Scientist: What kind of surface does the binder cover on this target, a PX domain containing protein from Parabasalia?

Colleague: In the models, it spans several strands and the neighboring helices and loops, where aromatic and aliphatic side chains lie among lysines and arginines. All structures and binding outcomes here are computed, with no measured affinities behind them.

Scientist: The target sequence is: MNIPISNLSQKKQAQLQLSNVIPPMYISIESYNYESSVKAVVYEIEVGIQNNQMVSTHVIHRRFSAMKTFDTQIRSQFGDSHYLLSFPPKTLFPNTSKAFLEQRSEQLQKYLANLVKIPGLSSSPTFTQFFEIDDSALSDM

The starting minibinder, 69 residues long, is: MSYYERYLSARNDEEKDERLDEILRALGLPPRARRRLRRRVRRHMRRYGIPDDEDDFDEFIHLLIAEEQ

Predicted starting complex, target first:
């Protein structure tokens, strides 16, 4: 989908303004739901890639465990960056928090929003493959 | 040993129910809620299988608890 930057929420516009990857990007968790086919909660993640005053958007679906594996891989490449935040902690049983998944989603959102501040990240195949970013989206740089 | 590992190590459905009840009791759920969740989890695991790793298992259990409330 291709839309004007002015149509984005303020949070997504702020991510673009603070983005240090080329082209500027945002990564936003939109929702999470249980998916029986994968026996897991699946996070709906929107990726926005800026081209001039327009943003090309697409959606991916990822489990927490897949994002944890991504973190391990990307940390080997960019672990010195201040913007690669600590990955959210695993479940702390016994924990009676009714808001556990909401809190985790918020922590994941902060982690993802900071990824796009890491200079050079868009050159990493680990990053582009995980977020399903096409070479054509990068080549207009 | 994690709760997920204890759940997997159970030899039969009755032991799995007991291991899950330990988790739910530690999380403070009252007896009626624990009985309902044990039944839901048993049906789900029989139909779809047990989650592939601890993180997926933990998120599933927390989601079911949130839905009970």
């Amino acid at each position: 989908m291709n839309i004007p930057i002015s149509n984005l929420s303020q949070k997504k516009q702020a991510q673009l303004q603070l983005s240090n990857v080329i082209p500027p990007m945002y990564i936003s968790i939109e929702s999470y739901n249980y998916e029986s086919s994968v026996k897991a909660v699946v996070y709906e993640i929107e990726v926005g890639i800026q081209n001039n005053q327009m943003v090309s958007t697409h959606v991916i679906h990822r489990r927490f465990s897949a994002m944890k594996t991504f973190d391990t891989q990307i940390r080997s490449q960019f672990g010195d960056s201040h913007y690669l935040l600590s990955f959210p902690p695993k479940t702390l049983f016994p924990n009676t928090s009714k808001a556990f998944l909401e809190q985790r989603s918020e922590q994941l959102q902060k982690y993802l929003a900071n990824l796009v501040k890491i200079p050079g990240l868009s050159s990493s195949p680990t990053f582009t493959q995980f977020f399903e970013i096409d070479d054509s989206a990068l080549s207009d740089m | 040993m994690s709760y997920y590992e204890r759940y997997l190590s159970a030899r039969n459905d009755e032991e799995k129910d007991e291991r899950l009840d330990e988790i739910l009791r530690a999380l403070g759920l009252p007896p009626r809620a624990r009985r309902r969740l044990r039944r839901r989890v048993r049906r789900h695991m029989r139909r779809y299988g047990i989650p592939d790793d601890e993180d997926d298992f933990d998120e599933f259990i927390h989601l079911l608890i949130a839905e009970e409330q």

The first trial changes aspartate 55 to phenylalanine, in the binder's fourth helix. What happens?

Colleague: The predicted effect is negative. Neither the starting design nor this variant can be placed reliably on the target, so contacts offer no explanation.

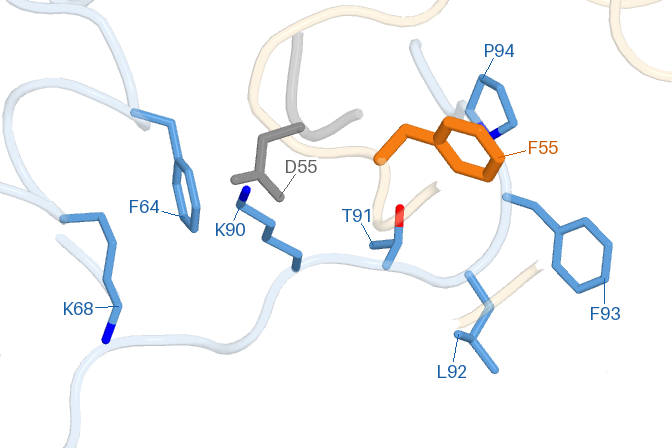
Aspartate 55 to phenylalanine near target Phe64, Lys68 and Lys90, with the old side chain gray, the new one orange and target residues blue. Throughout, dashed lines are the polar contacts of just the one model drawn; the discussion ignores those that don't recur across predictions.

Scientist: What about tyrosine 48 to asparagine in the third helix, with aspartate 56 to leucine in the fourth?

Colleague: The pair is computed to be unfavorable. The binder's position stays uncertain, and neither substitution can be singled out.

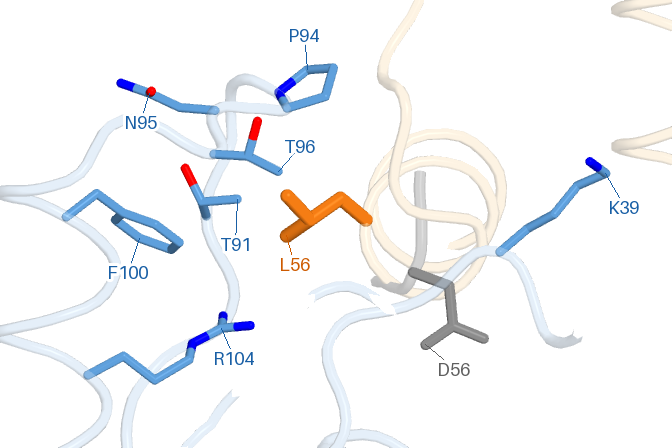
Aspartate 56 to leucine, with target Lys39, Phe100 and Arg104.

Scientist: And isoleucine 50 to leucine, in the loop between those helices?

Colleague: Predicted binding is about the same. Leu50 makes a backbone hydrogen bond to the target's Lys39, but that brings no clear advantage, and the starting design stays.

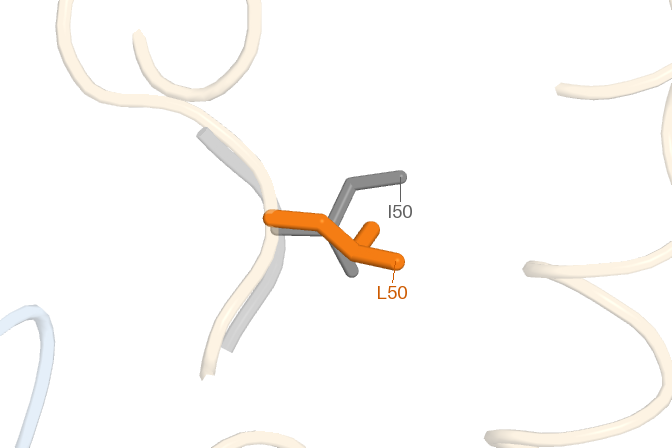
Isoleucine 50 to leucine, with no target residue near enough to draw.

Scientist: Back in the fourth helix, what does glutamate 59 to tryptophan do?

Colleague: That variant is predicted to bind worse. A large aromatic ring replaces an acid, but with no dependable pose for either, the cause is unclear.

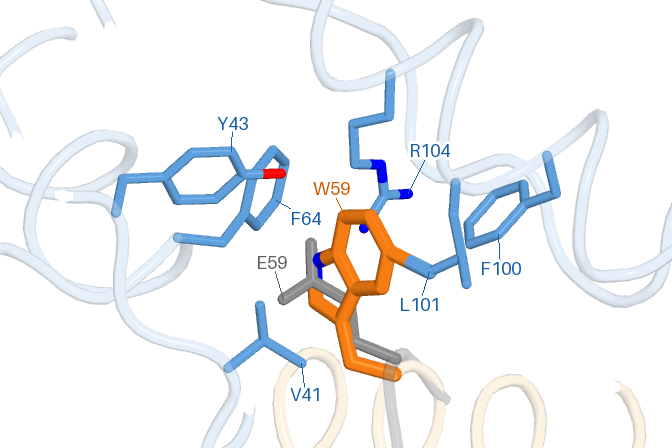
Glutamate 59 to tryptophan, with target Val41, Tyr43 and Arg104.

Scientist: How about histidine 44 to alanine in the third helix, with phenylalanine 60 to tyrosine in the fourth?

Colleague: By the model, this design is less likely to bind. It too lacks a settled placement, so I can't trace the loss to any contact.

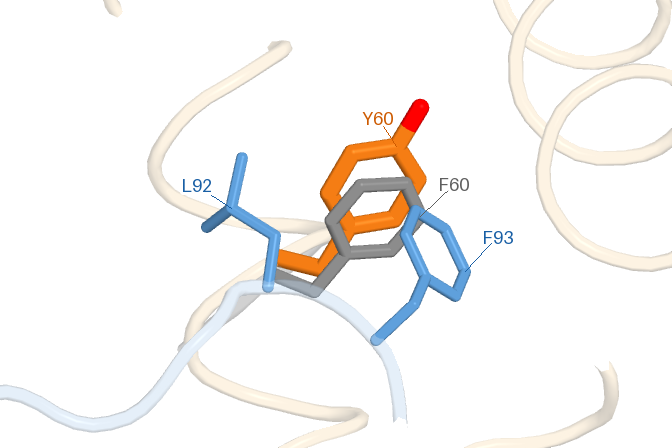
Phenylalanine 60 to tyrosine near target Leu92 and Phe93, with the old binder laid onto the new pose.

Scientist: Suppose the only substitution is tyrosine 48 to glutamine.

Colleague: The predicted effect is essentially neutral. Gln48 rests against the target's Ser36, with no evident benefit. The starting sequence remains the best design so far.

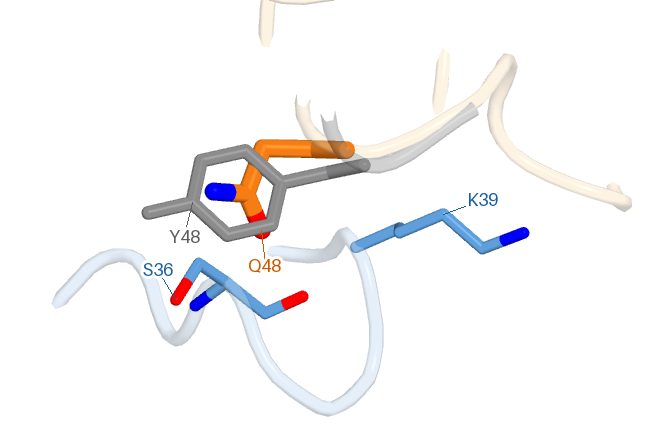
Tyrosine 48 to glutamine, with target Ser36 and Lys39.

Scientist: What comes of aspartate 58 to alanine with leucine 63 to phenylalanine, both in the fourth helix?

Colleague: The predicted effect is strongly positive, and both are carried forward. The binder now has a defined pose. Its Ala58 sits against the target's Thr91 and Phe93, while its Phe63 lies against Asn33, Tyr34, Val41 and Leu101. A broad ring plausibly suits that largely hydrophobic patch, and alanine may be easier than an acid to bury beside Phe93. Since they arrive together, neither gets sole credit.

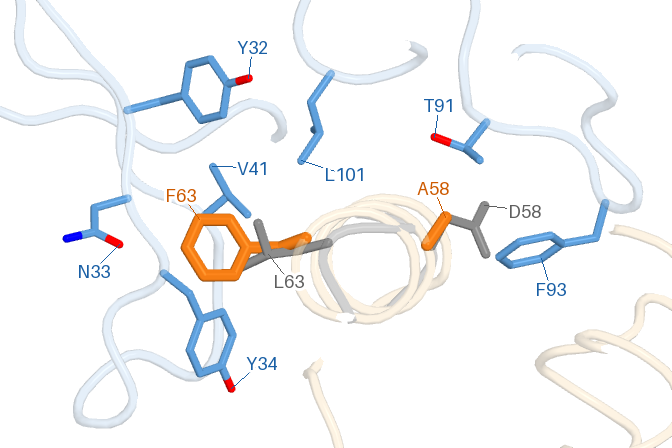
Leucine 63 to phenylalanine and aspartate 58 to alanine, with target Tyr34, Val41, Phe93 and Leu101.

Scientist: On that design, what does phenylalanine 60 to asparagine do in the same helix?

Colleague: It is predicted to bind far better and becomes the best design so far. Phe60 only leans on the target's Tyr34. Asn60 keeps that contact and adds hydrogen bonds to the backbone of Lys39 and Val41. An amide can satisfy exposed strand backbone as a phenyl ring cannot, which may explain the gain.

The contacts shift elsewhere too. The binder's Pro51 meets Lys39, and its Asp53 touches Ser65 and forms a salt bridge with Lys68. Its Ile23 and Leu27 leave the target's Phe93, Pro94 and Asn95.

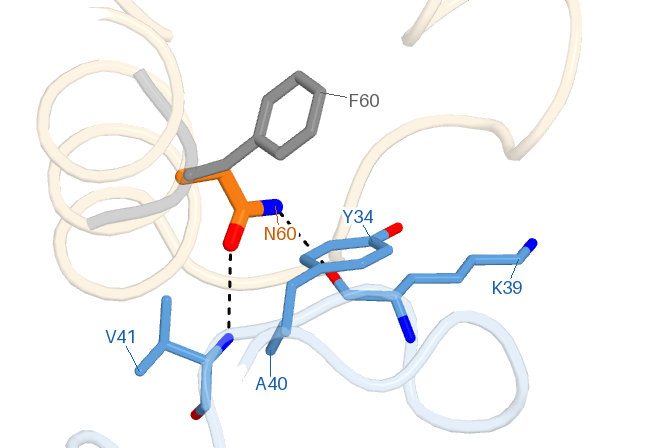
Phenylalanine 60 to asparagine, with target Tyr34, Lys39, Ala40 and Val41.

Scientist: What if that helix takes aspartate 56 to glutamate and glutamate 59 to aspartate?

Colleague: The swap is computed to be highly unfavorable. In the best design so far, Asp56 touches the target's Ala40, forms a salt bridge with Arg63, and hydrogen bonds to Ser65, including its backbone. Glu59 lies against Val41, Phe64 and Leu101, hydrogen bonds to Tyr43 and pairs with Arg104. After the swap, the pose becomes unreliable. Charge is preserved, so side chain length probably matters at one or both positions.

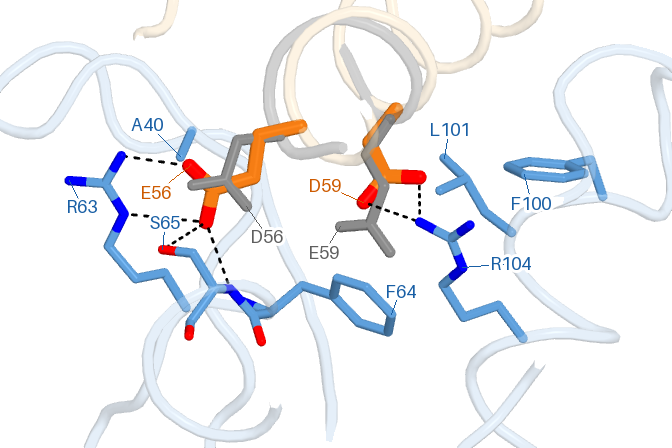
Glutamate 59 to aspartate and aspartate 56 to glutamate, with target Arg63, Ser65 and Arg104.

Scientist: And alanine 26 to serine in the second helix, together with tyrosine 48 to valine?

Colleague: The prediction hardly moves, so neither is kept. Ala26 only grazes the target's Phe93, and Ser26 has no consistent partner. Val48 touches Ser36 as the tyrosine does. Elsewhere, the binder's Asp55 pairs with Lys90, Asp56 packs against Ser65 and His62 hydrogen bonds to Ser97, while Glu59 loses Phe64. Both substituted positions seem peripheral.

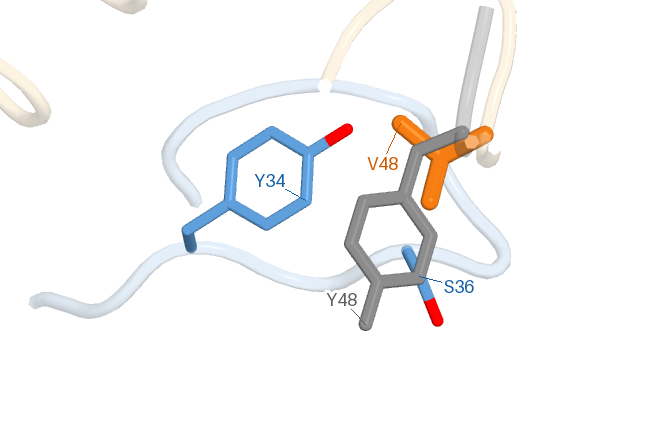
Tyrosine 48 to valine, with target Tyr34 and Ser36.

Scientist: How does glutamate 54 to tyrosine fare, near the start of the fourth helix?

Colleague: The model makes it much less likely to bind. Glu54 forms a salt bridge with the target's Lys90, whereas Tyr54 merely rests against that lysine. The ring's contact apparently cannot replace the attraction between opposite charges.

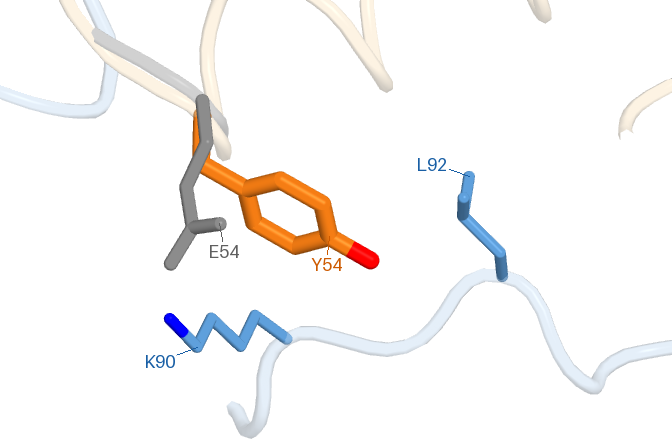
Glutamate 54 to tyrosine, with target Lys90 and Leu92.

Scientist: What about leucine 29 to glutamine, in the loop after the second helix?

Colleague: The predicted effect is positive, and Gln29 joins the best design so far. Neither residue has a lasting contact with the target. Elsewhere, the binder's Asp56 packs against Ser65 and His62 gains packing and a hydrogen bond at Ser97. Glu59 loses its packing with Phe64 and Arg104 but keeps the salt bridge. Similar shifts bring no benefit in the trial with Ser26 and Val48, so the contacts don't really explain this gain.

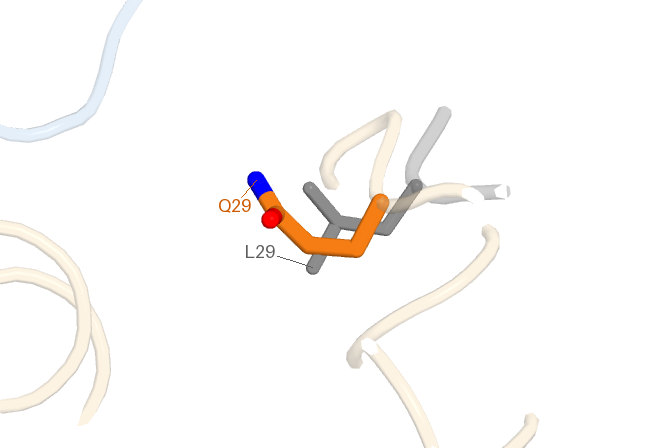
Leucine 29 to glutamine, with no target residue within drawing range.

Scientist: From there, what is the effect of glutamate 59 to arginine?

Colleague: Predicted binding is far worse. The model can no longer place the binder with confidence. Glu59's hydrogen bond to the target's Tyr43 and salt bridge with Arg104 suggest a site suited to an acid, where arginine would put a longer, positive side chain beside another positive charge.

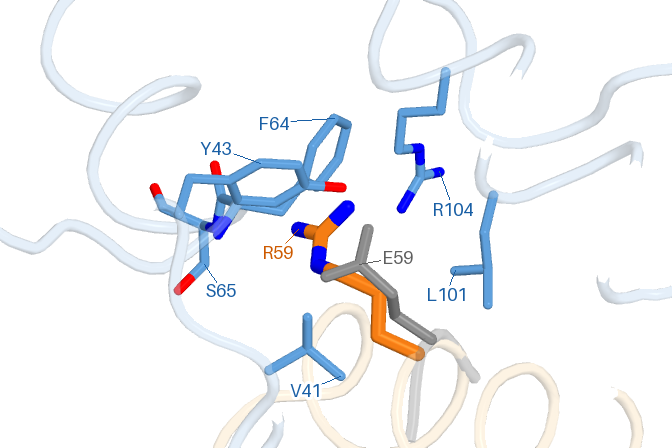
Glutamate 59 to arginine near target Tyr43 and Arg104, with the variant laid onto the earlier design's pose.

Scientist: And if aspartate 56 to asparagine accompanies glutamate 59 to arginine?

Colleague: That is also computed to be very unfavorable, again without a trustworthy pose. Asparagine keeps aspartate's shape but lacks the charge to pair with the target's Arg63. Still, Arg59 alone causes a large predicted loss, so this trial says little about Asn56.

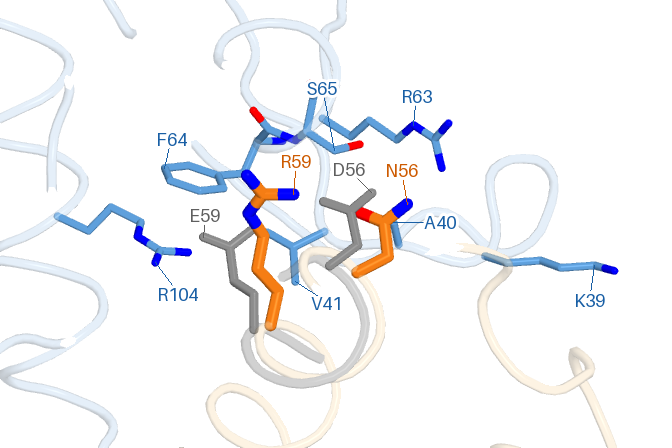
Glutamate 59 to arginine and aspartate 56 to asparagine near target Arg63, Ser65 and Arg104, with the variant laid onto the earlier design's pose.

Scientist: What does aspartate 56 to alanine do by itself?

Colleague: The predicted effect is sharply negative. A methyl group can form neither the salt bridge with the target's Arg63 nor the hydrogen bonds to Ser65, and the binder loses its defined placement. This trial isolates position 56 and suggests that its carboxylate anchors the interface.

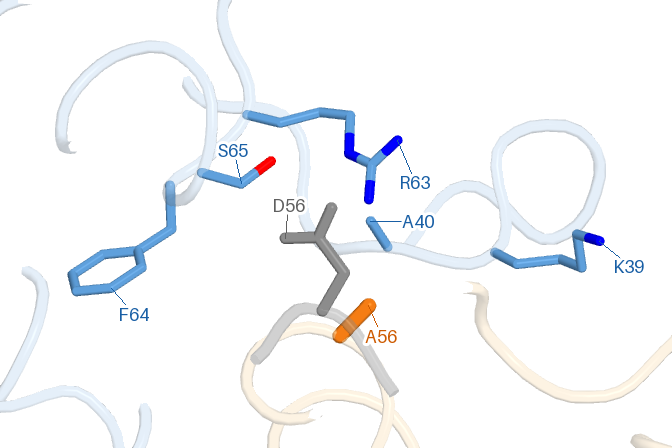
Aspartate 56 to alanine, with target Ala40, Arg63 and Ser65.

Scientist: Further along that helix, how about histidine 62 to alanine?

Colleague: It is much less likely to bind, by the model. His62 hydrogen bonds to the target's Ser97 and packs against Ser97, Phe100 and Leu101. Ala62 keeps only Phe100 and Leu101. The binder's Tyr48, Asp56 and Phe63 also lose packing with Tyr34, Ser65 and Tyr32, respectively, although Glu59 regains Phe64 and Arg104. Histidine probably suits this spot because its ring supplies both bulk and a polar group.

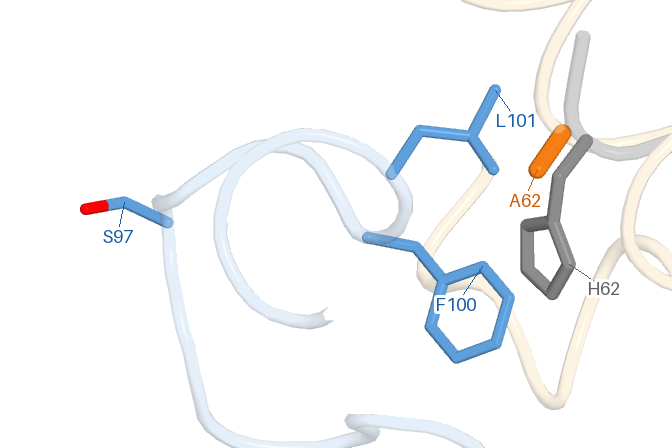
Histidine 62 to alanine, with target Ser97, Phe100 and Leu101.

Scientist: What happens with aspartate 52 to glutamate, in the loop before that helix, plus glutamate 59 to serine?

Colleague: This design is predicted to bind far worse. Asp52 normally pairs with the target's Arg63 and Glu59 with Arg104, but the variant has no credible pose. Serine is short and uncharged, so losing Glu59 could account for it, though the longer acid at 52 may contribute.

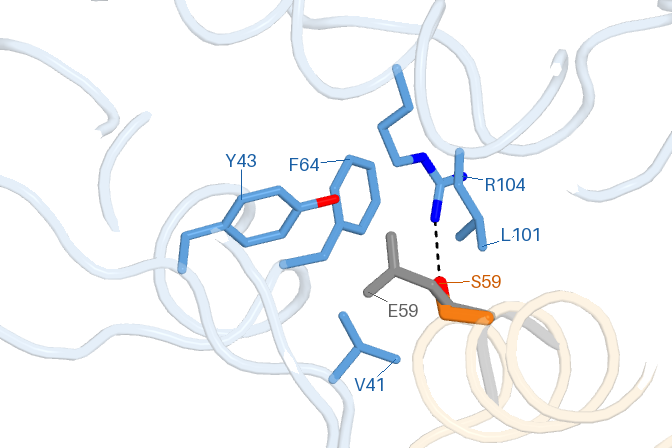
Glutamate 59 to serine, with target Val41, Tyr43 and Arg104.

Scientist: Which design comes out best overall?

Colleague: The one carrying Gln29, Ala58, Asn60 and Phe63. It is predicted to bind far better than the start, and its modelled interface is confident.

Its sequence is: MSYYERYLSARNDEEKDERLDEILRALGQPPRARRRLRRRVRRHMRRYGIPDDEDDFAENIHFLIAEEQ

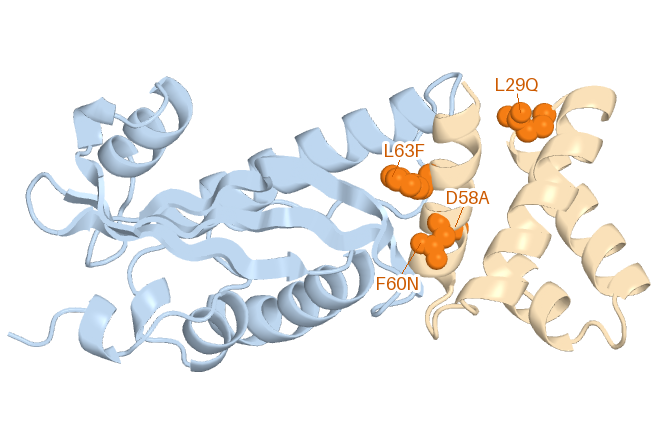
The whole final complex, with the target pale blue, the binder pale orange and side chains that differ from the start as orange spheres.

Scientist: So what does this target want from a binder?

Colleague: The predictions favor an interface carried by the fourth helix and the loop before it, with acids facing the target's basic residues. The binder's Asp56 engages Arg63 and Ser65, Glu59 engages Tyr43 and Arg104, and Glu54 pairs with Lys90. Asp52, Asp53 and Asp55 add salt bridges to Arg63, Lys68 and Lys90, though their individual worth in this pose is untested.

They also favor a small amide at binder position 60 for the target's strand backbone, and a polar ring at 62 beside Ser97. An aromatic ring at 63, against Tyr32, Tyr34, Val41 and Leu101, is favored in combination with alanine at 58. Glutamine at 29 helps for unclear reasons, while position 48 appears more tolerant.

The changes to avoid, by these predictions, are removing the charge at 54 or 56, reversing it at 59, exchanging the acids at 56 and 59, and trimming His62 to alanine.